A lysine on one of the target's strands lay between opposite charges from the antibody, with a heavy-chain glutamate bridging to it and a light-chain arginine close by. The target was a DUF1806 domain-containing protein from Bacillaceae, and the binder was an antibody Fv.

Target sequence: MKPIIPNEIQEYLDQHANKDVYIHLETTTGAYNAHQNENSMTVVAFIRNAKFRYSLAKITGFGPFRVGLKMEEGWTYAEGLTDTTVDEQNRLILAGHHPDGKLAIALQISTVPFPS

Starting design: VH: QVQLPESGPRLVKPSETLSLTCSVSGESISRDFYEYTWIRQHPGKGLEWIGNIFDEGLIDYSPSLKTRLTISIDTSKNQFYLRLNSATAADTAVYYCARSDPAKVNGKRIYLYMAVWGQGTTVTVSS VL: DIVMTQSPLSLPVTPGEPASISCRSSQSLKTTLGNNLLDWYLQKPGQSPQLLIYLASNRASGVPDRFSGSGSGTYFTLKISRVEAEDVGVYYCMQSLQTPRTFGQGTKVEIK

Co-folded model of the target and the binder:
């Protein structure tokens, strides 16, 4: 993965506006409220292979970055993003990490369904 | 037809908050994919980008001002705002607001350029 | 920050003659799709800035065809084919590739 250059991400996002895309979004908030017990969940939310159609997208920030996708009703935001790659299937992968190097957030955008 | 009058106090005391309003007339703020920008120009100097707002969740700030800077939008009043806390004499400038319009490149919508500018308002930070 | 350097800083002109202004960036402004994120503005005396050229070479609406932009990567040029008296003012280039967006120092165009 490489550091995000926002206008490169913006160009990718604009190319896929008003088209069906498939989203993978994973967030990790740490031990939210398990009262410090050993069974604390580290991943708060998954979106896996959900079909989205956004009319508008925007990346903002100076590092870390936020990506917003405008849905027909409402917005999807992913924040804390620092690194990116485009895989061999031309899927956009955006990621951010906690200070300890563990994954904090991942947003993936694909024009075809993710393999399962 | 679209006009962007800036308004706010012309004199601000050091350590106080510099607050400006840009009113959008002729069109609605939320009609299209527009971006709204604050630019300033220090006396006898060139242009400095301050920040821009695309949506209340999608704001860019100048890194040098970020800790003191808030940009916000009120679509019901058709206005967007600049707040710069802890003002100093270095913040003395003419402040402009601008609207960036989208341009399609290669049949796609990817570039926002500052097509419409307000007339500017002079703010002096002095005791 | 991307540093934008204009040359010349002062440009005396004779009406009817061509004029040229250059702008250099400290790094390439060209994106993966081949777009150069460089705009040109004119600030006439006592006025707010107005857009002349966007994406290095696209003339903004209402801008006369005597204005043209060219260049790619780190070097860009604004040309006026035949200068008119109304073209006096300060010309700025600006990059929007990365935050903060940055302007050149300006080129003051004035009648000899």
């Amino acid at each position: 993965m490489k550091p995000i250059i926002p206008n490169e991400i913006q160009e990718y996002l604009d190319q896929h506006a008003n088209k069906d895309v498939y989203i993978h979004l994973e967030t990790t908030t740490g031990a939210y409220n398990a009262h410090q017990n050993e069974n604390s969940m580290t991943v708060v939310a998954f979106i896996r292979n959900a079909k989205f159609r956004y009319s508008l997208a925007k990346i903002t920030g100076f590092g870390p970055f936020r990506v917003g996708l405008k849905m027909e009703e409402g917005w999807t935001y992913a924040e804390g993003l620092t690194d990116t790659t485009v895989d061999e299937q031309n899927r956009l992968i955006l990621a951010g990490h906690h200070p300890d190097g563990k994954l904090a957030i991942a947003l993936q955008i694909s024009t075809v369904p993710f393999p399962s | 037809q679209v006009q962007l009058p800036e308004s706010g106090p012309r004199l601000v005391k050091p350590s106080e908050t510099l607050s400006l309003t840009c009113s959008v007339s002729g069109e609605s703020i939320s009609r299209d994919f527009y971006e709204y920008t604050w630019i300033r120009q220090h006396p006898g100097k060139g242009l400095e980008w301050i920040g821009n707002i695309f949506d209340e969740g999608l704001i860019d700030y100048s890194p040098s001002l970020k800790t003191r800077l808030t940009i916000s939008i009120d679509t019901s009043k058709n206005q967007f705002y600049l707040r710069l806390n802890s003002a100093t004499a270095a913040d003395t400038a003419v402040y402009y607001c601008a609207r960036s319009d989208p341009a399609k490149v290669n049949g796609k919508r990817i570039y926002l350029y500052m097509a419409v500018w307000g007339q500017g308002t002079t703010v002096t930070v002095s005791s | 920050d991307i540093v934008m350097t204009q040359s010349p800083l002062s440009l005396p002109v004779t009406p009817g003659e061509p004029a040229s202004i250059s702008c250099r960036s400290s790094q390439s402004l060209k994106t993966t799709l081949g777009n150069n994120l460089l705009d040109w503005y004119l600030q006439k005396p006592g006025q707010s800035p107005q857009l002349l050229i966007y994406l290095a070479s696209n003339r903004a609406s209402g801008v006369p065809d005597r204005f043209s932009g060219s260049g790619s990567g780190t070097y860009f040029t604004l040309k006026i084919s035949r200068v008119e008296a109304e073209d006096v003012g300060v010309y700025y280039c600006m990059q929007s590739l990365q935050t903060p967006r940055t302007f050149g120092q300006g080129t003051k165009v004035e009648i000899k």

All structures and all gains or losses in binding were computed predictions, and none was checked by experiment. Binder residues carry H: or L: for the heavy or light chain, target residues have no prefix, and numbering is sequential along each chain.

The lysine was K58, and its neighbours were H:E35 and L:R101. CDR-H2 lay across the strands bearing L56, T60, R66, W75 and Y77, while the light chain met a helical patch at N7, E11 and Q15. Each design was built from, and compared with, the best so far, called the incumbent.

The first swap, H:G57→Y, increased predicted affinity and was kept. The glycine in CDR-H2 had offered only a backbone hydrogen bond to R66. Tyrosine preserved that bond and also rested against Y77, probably covering surface that glycine had left open.

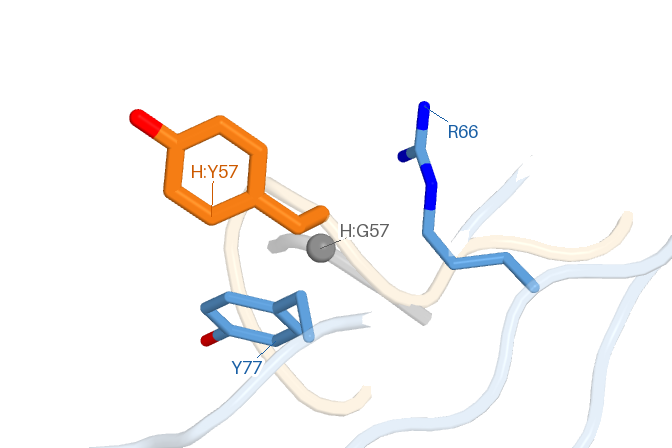
H:G57→Y is shown beside R66 and Y77, with the old residue gray, the new one orange and target residues blue. Dashes in these pictures mark polar contacts in a single prediction; the text goes by what most predictions agree on, which may be fewer bonds.

H:F54→L outperformed the incumbent in silico and replaced it. Phenylalanine in this CDR-H2 position had touched L56 and W75, whereas leucine reached K58 as well. A smaller, branched hydrophobe may have fitted among them better than a flat ring.

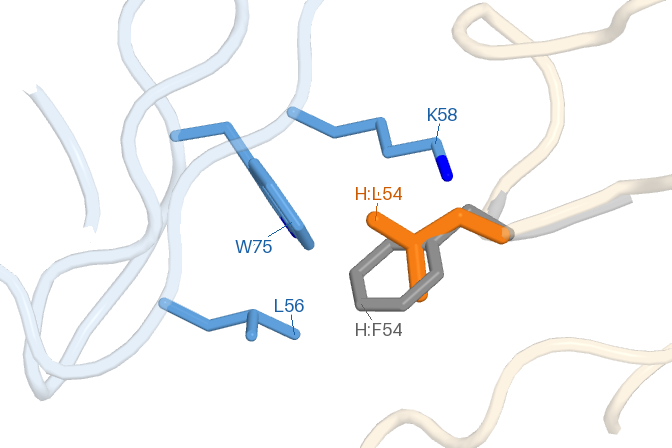
H:F54→L is shown with L56, K58 and W75.

H:L54→N + H:Y57→K was predicted to be severely damaging. Leucine had lain against L56, K58 and W75, and tyrosine against R66 and Y77. The variant could not be placed reliably on the target. Lost nonpolar packing was a plausible cause, though neither swap could be blamed alone.

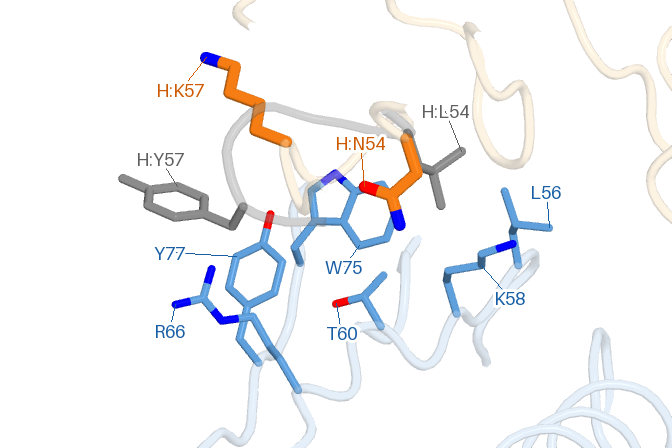
H:L54→N + H:Y57→K is overlaid on the earlier pose, near L56, K58, R66, W75 and Y77.

With H:Y57→L + H:L58→H, predicted affinity decreased sharply. H:L58 had nestled among T60, R66, G68, W75 and Y77, next to the tyrosine. No trustworthy arrangement emerged for the new complex. Polar histidine might have suited that site poorly, but the tyrosine ring was removed at the same time.

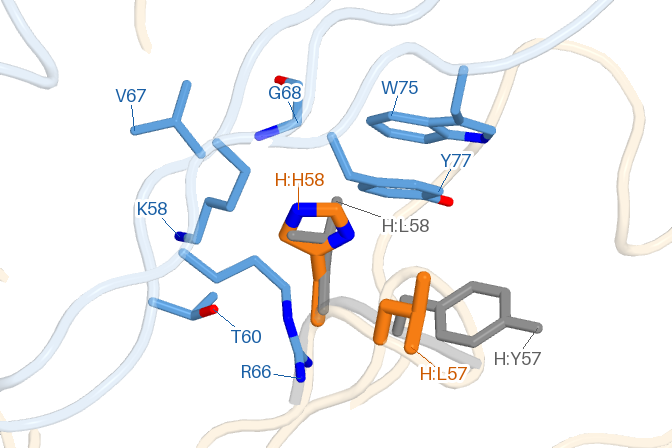
H:Y57→L + H:L58→H appears among T60, R66, G68, W75 and Y77.

The design H:E35→S + L:L33→N underperformed badly in silico. Serine in CDR-H1 gave up the salt bridge to K58, and asparagine in CDR-L1 only grazed Q15, where leucine had covered both E11 and Q15. H:D60 bridged to K58 instead but lost its bond to the G61 backbone. Either swap could have driven the decline.

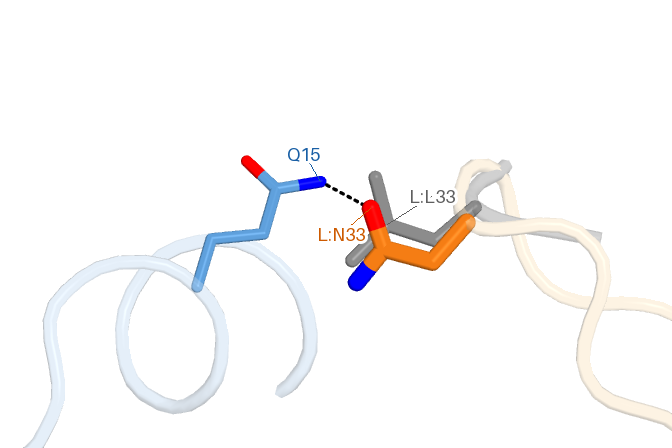
L:L33→N is shown by Q15, with the old binder overlaid on the new pose.

H:R31→D was predicted to be advantageous and was carried forward. Neither residue at this CDR-H1 position made lasting contact with the target, although L:L97 gained a backbone hydrogen bond to N7. Local contacts did not explain the gain; a more negative loop may have suited the lysine-bearing strands.

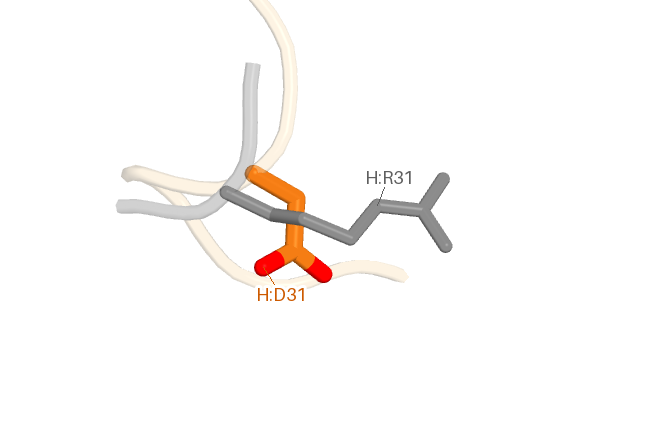
H:R31→D is shown with no target residue close enough to draw.

Predicted affinity fell steeply with H:F33→W + H:D60→G. Phenylalanine in CDR-H1 had touched S55, L56 and K70, but the bulkier tryptophan reached only S55. Glycine lost the aspartate's contact with T60 and its bond to the G61 backbone, and CDR-H3 lost bonds to the helical patch. The two swaps' effects could not be separated.

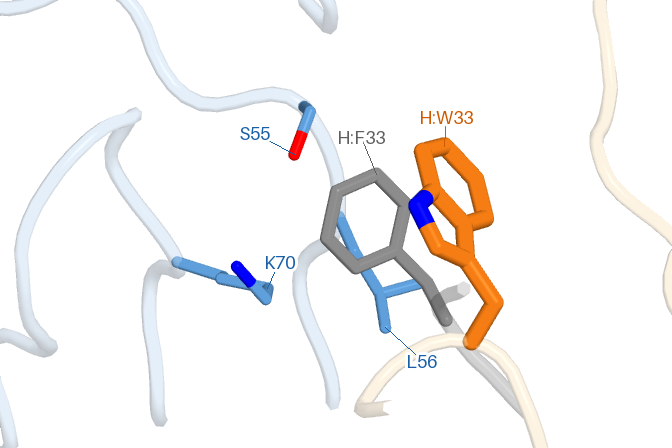
H:F33→W is shown with S55, L56 and K70.

L:T31→Y underperformed the incumbent in silico. Threonine in CDR-L1 had hydrogen-bonded to E11, while tyrosine bonded to D14 and the backbone of Q10 and E11. However, H:R109 lost its bond to N7 and its salt bridge to E11, so the new contacts may have cost more than they supplied.

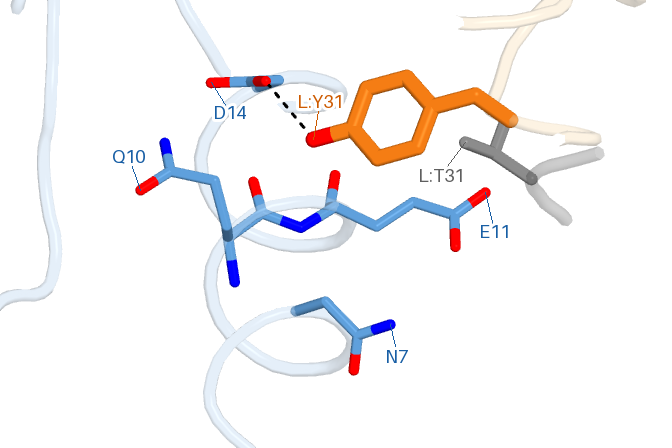
L:T31→Y appears near N7, Q10, E11 and D14, with the old binder overlaid on the new pose.

H:D55→N was predicted to be tolerated, with little change, and the incumbent stayed. The amide kept this CDR-H2 position's hydrogen bond to Y77 but not the aspartate's packing against W75 and Y77. A negative charge therefore seemed unnecessary here.

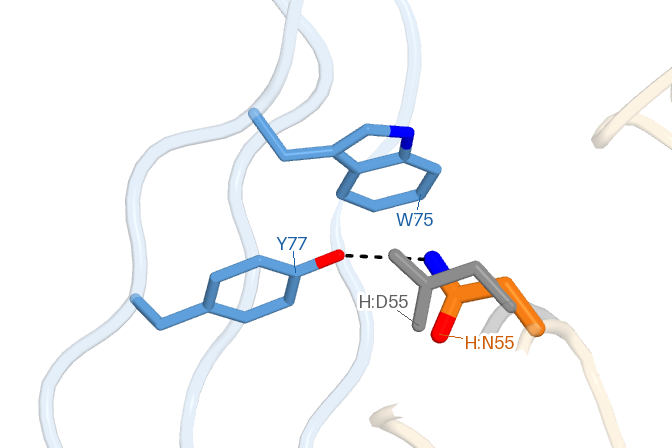
H:D55→N is shown beside W75 and Y77.

The swap H:R109→Y decreased predicted affinity. Arginine in CDR-H3 had formed salt bridges with E11 and D14 and a hydrogen bond with N7. Tyrosine merely leaned on D14, and neighbouring H:I110 lost its hold there. A neutral ring was probably a poorer match for this acidic patch.

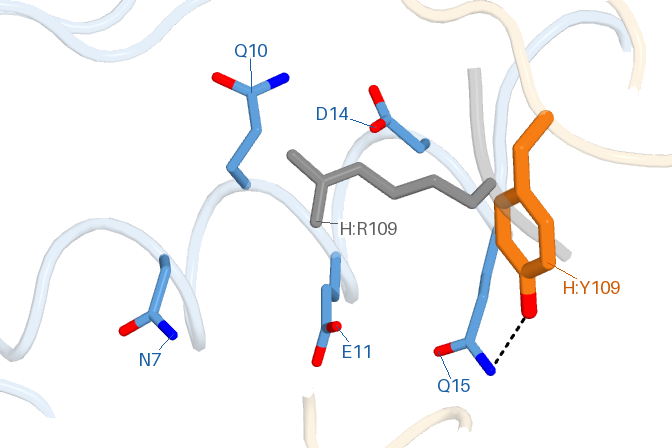
H:R109→Y is shown with N7, Q10, E11, D14 and Q15.

L:N35→H left predicted affinity essentially unchanged and was not adopted. Asparagine in CDR-L1 had hydrogen-bonded to E11, which histidine only brushed. That bond apparently contributed little, perhaps because E11 had other partners.

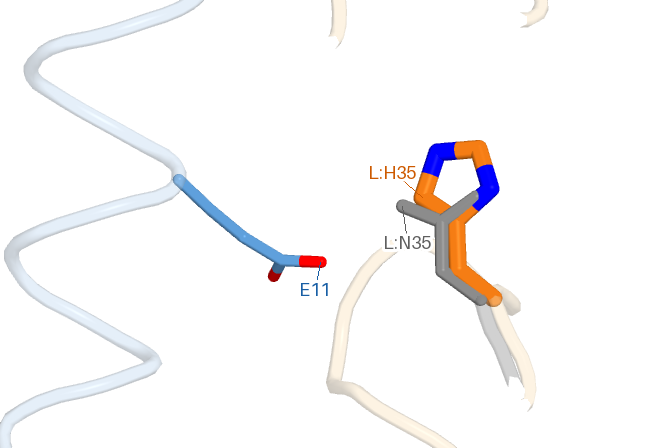
L:N35→H is shown next to E11.

H:I110→N was predicted to be damaging. Both side chains touched D14 from CDR-H3, but the backbone hydrogen bond to D14 disappeared, as did the bond from H:R109 to N7. The branched isoleucine may have helped hold the loop in shape.

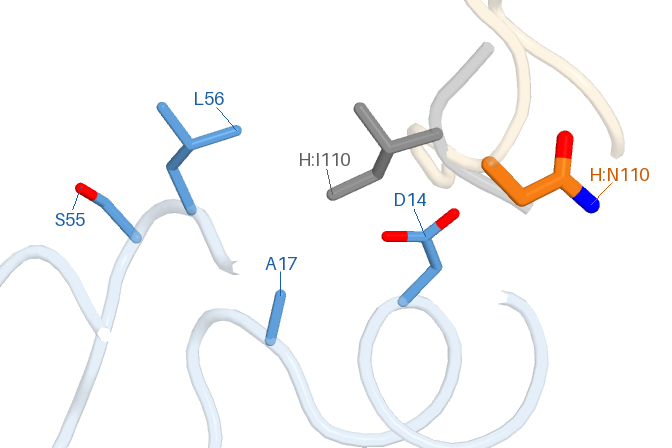
H:I110→N appears with D14, A17, S55 and L56.

In silico, H:D55→L underperformed by a wide margin. Leucine still touched W75 but could not hydrogen-bond to Y77, and H:L54 lost contact with L56. Since aspartate and asparagine both made that bond and fared alike, a small polar partner for Y77 seemed to matter.

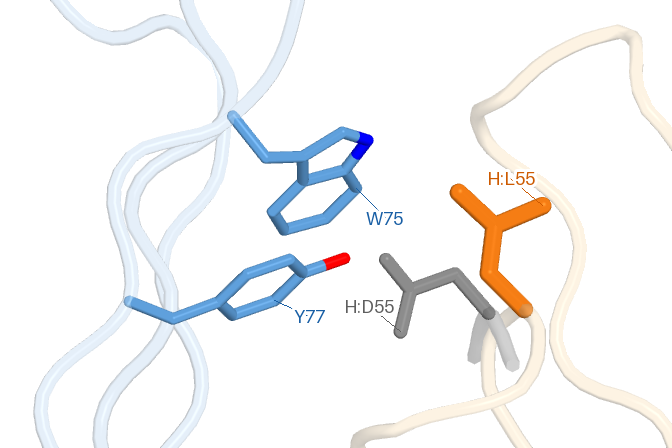
H:D55→L is shown beside W75 and Y77.

H:D55→N + H:K104→Y increased predicted affinity and became the incumbent. Asparagine kept the bond to Y77, while neither residue at H:104, in CDR-H3, held a stable target contact. H:D32 now touched W75, and H:E35 and H:L58 packed against K58, although H:R109 lost contacts with N7 and E11. Because H:D55→N alone had been neutral, the gain pointed to an indirect effect of the tyrosine, by itself or together with the asparagine.

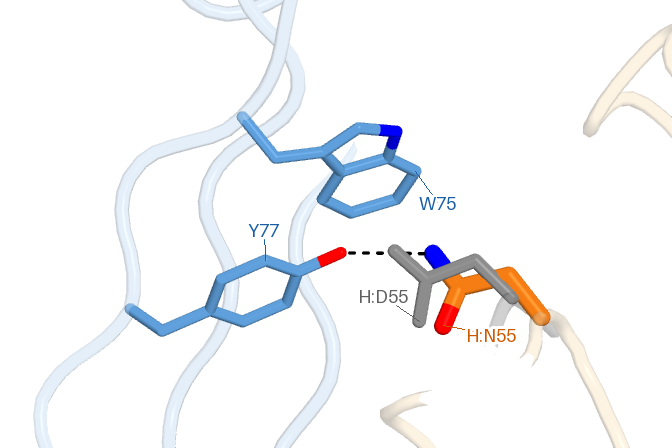
The H:D55→N swap of this pair is shown with W75 and Y77.

Predicted affinity decreased with H:Y57→A. Alanine retained both the backbone bond to R66 and contact with Y77, so no lost partner explained the result. Tyrosine had now outperformed both glycine and alanine, suggesting that its larger surface counted.

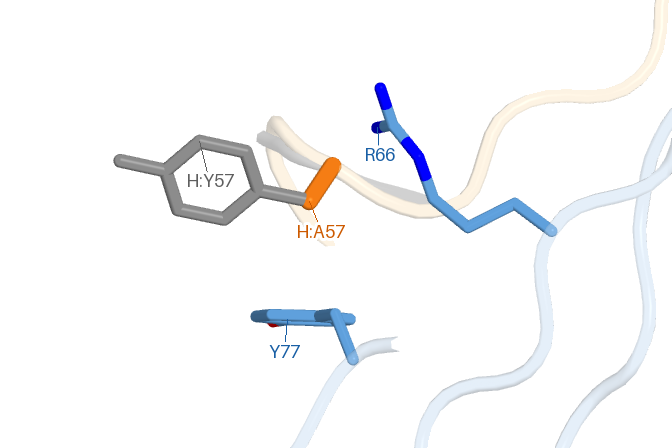
H:Y57→A is shown with R66 and Y77.

The design H:D60→N underperformed in silico. Like aspartate, asparagine touched T60 and bonded to the G61 backbone, and H:D32 even gained a bond to W75. The contacts left the decline unexplained, though removing a negative charge near K58 might have been responsible.

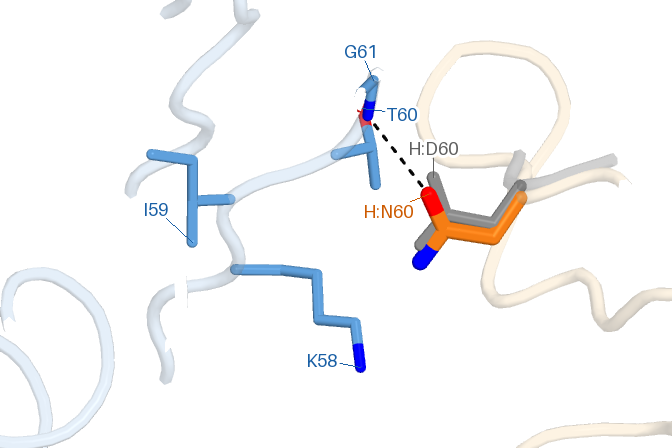
H:D60→N appears alongside K58, I59, T60 and G61.

H:L54→P + L:L97→D was predicted to be strongly damaging. The heavy-chain leucine had rested on L56 and K58, and the CDR-L3 leucine on N7. The variant's position on the target was uncertain. Proline could have distorted CDR-H2, or aspartate could have spoiled the packing at N7.

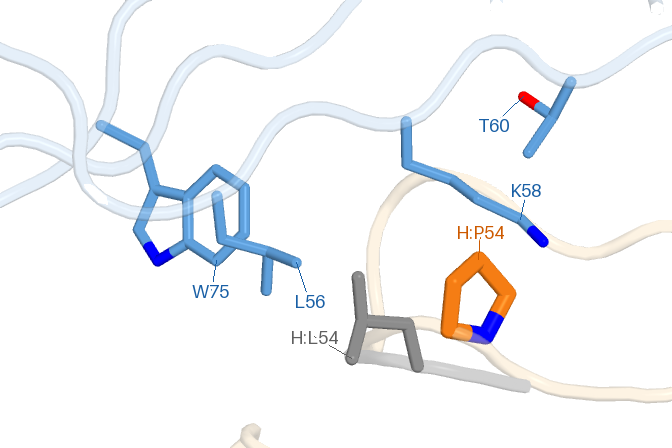
H:L54→P is overlaid on the earlier pose, near L56, K58, T60 and W75.

The best design overall carried H:R31→D + H:F54→L + H:D55→N + H:G57→Y + H:K104→Y, with the light chain unchanged. It far outperformed the start in silico, and its interface was modelled with confidence.

Final design: VH: QVQLPESGPRLVKPSETLSLTCSVSGESISDDFYEYTWIRQHPGKGLEWIGNILNEYLIDYSPSLKTRLTISIDTSKNQFYLRLNSATAADTAVYYCARSDPAYVNGKRIYLYMAVWGQGTTVTVSS VL: DIVMTQSPLSLPVTPGEPASISCRSSQSLKTTLGNNLLDWYLQKPGQSPQLLIYLASNRASGVPDRFSGSGSGTYFTLKISRVEAEDVGVYYCMQSLQTPRTFGQGTKVEIK

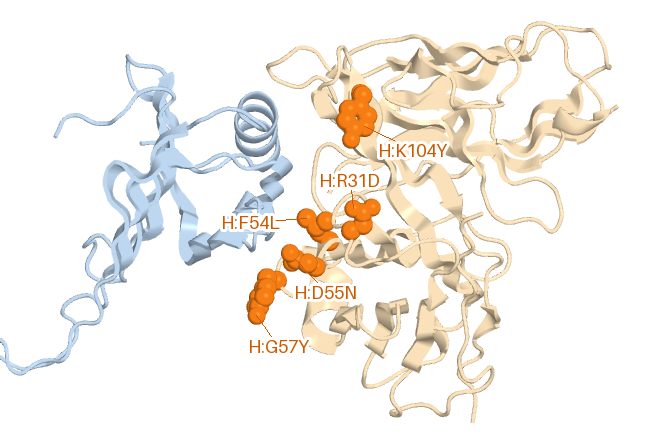
The final complex is shown with the target pale blue, the binder pale orange and side chains that differ from the start as orange spheres.

Against this target, the predictions favored a CDR-H2 fitted closely to the strands: leucine at H:54 against L56 and K58, aspartate or asparagine at H:55 bonding to Y77, and tyrosine at H:57 against Y77. Aspartate was preferred to its amide at H:60, by T60 and G61. H:L58 among the strand residues and H:E35 at K58 also looked worth keeping, although each was changed only in a paired swap.

At the helical patch, the predictions favored a small hydrogen-bonding threonine at L:31, facing E11. They also preferred arginine at H:109 and isoleucine at H:110, though the final model no longer showed their contacts with that patch. Outside the contact surface, aspartate at H:31 and, alongside H:N55, tyrosine at H:104 were predicted to help. The changes to avoid were a hydrophobe at H:55, a tiny residue at H:57, a bulky ring at L:31, and paired swaps that stripped CDR-H2 of its nonpolar packing.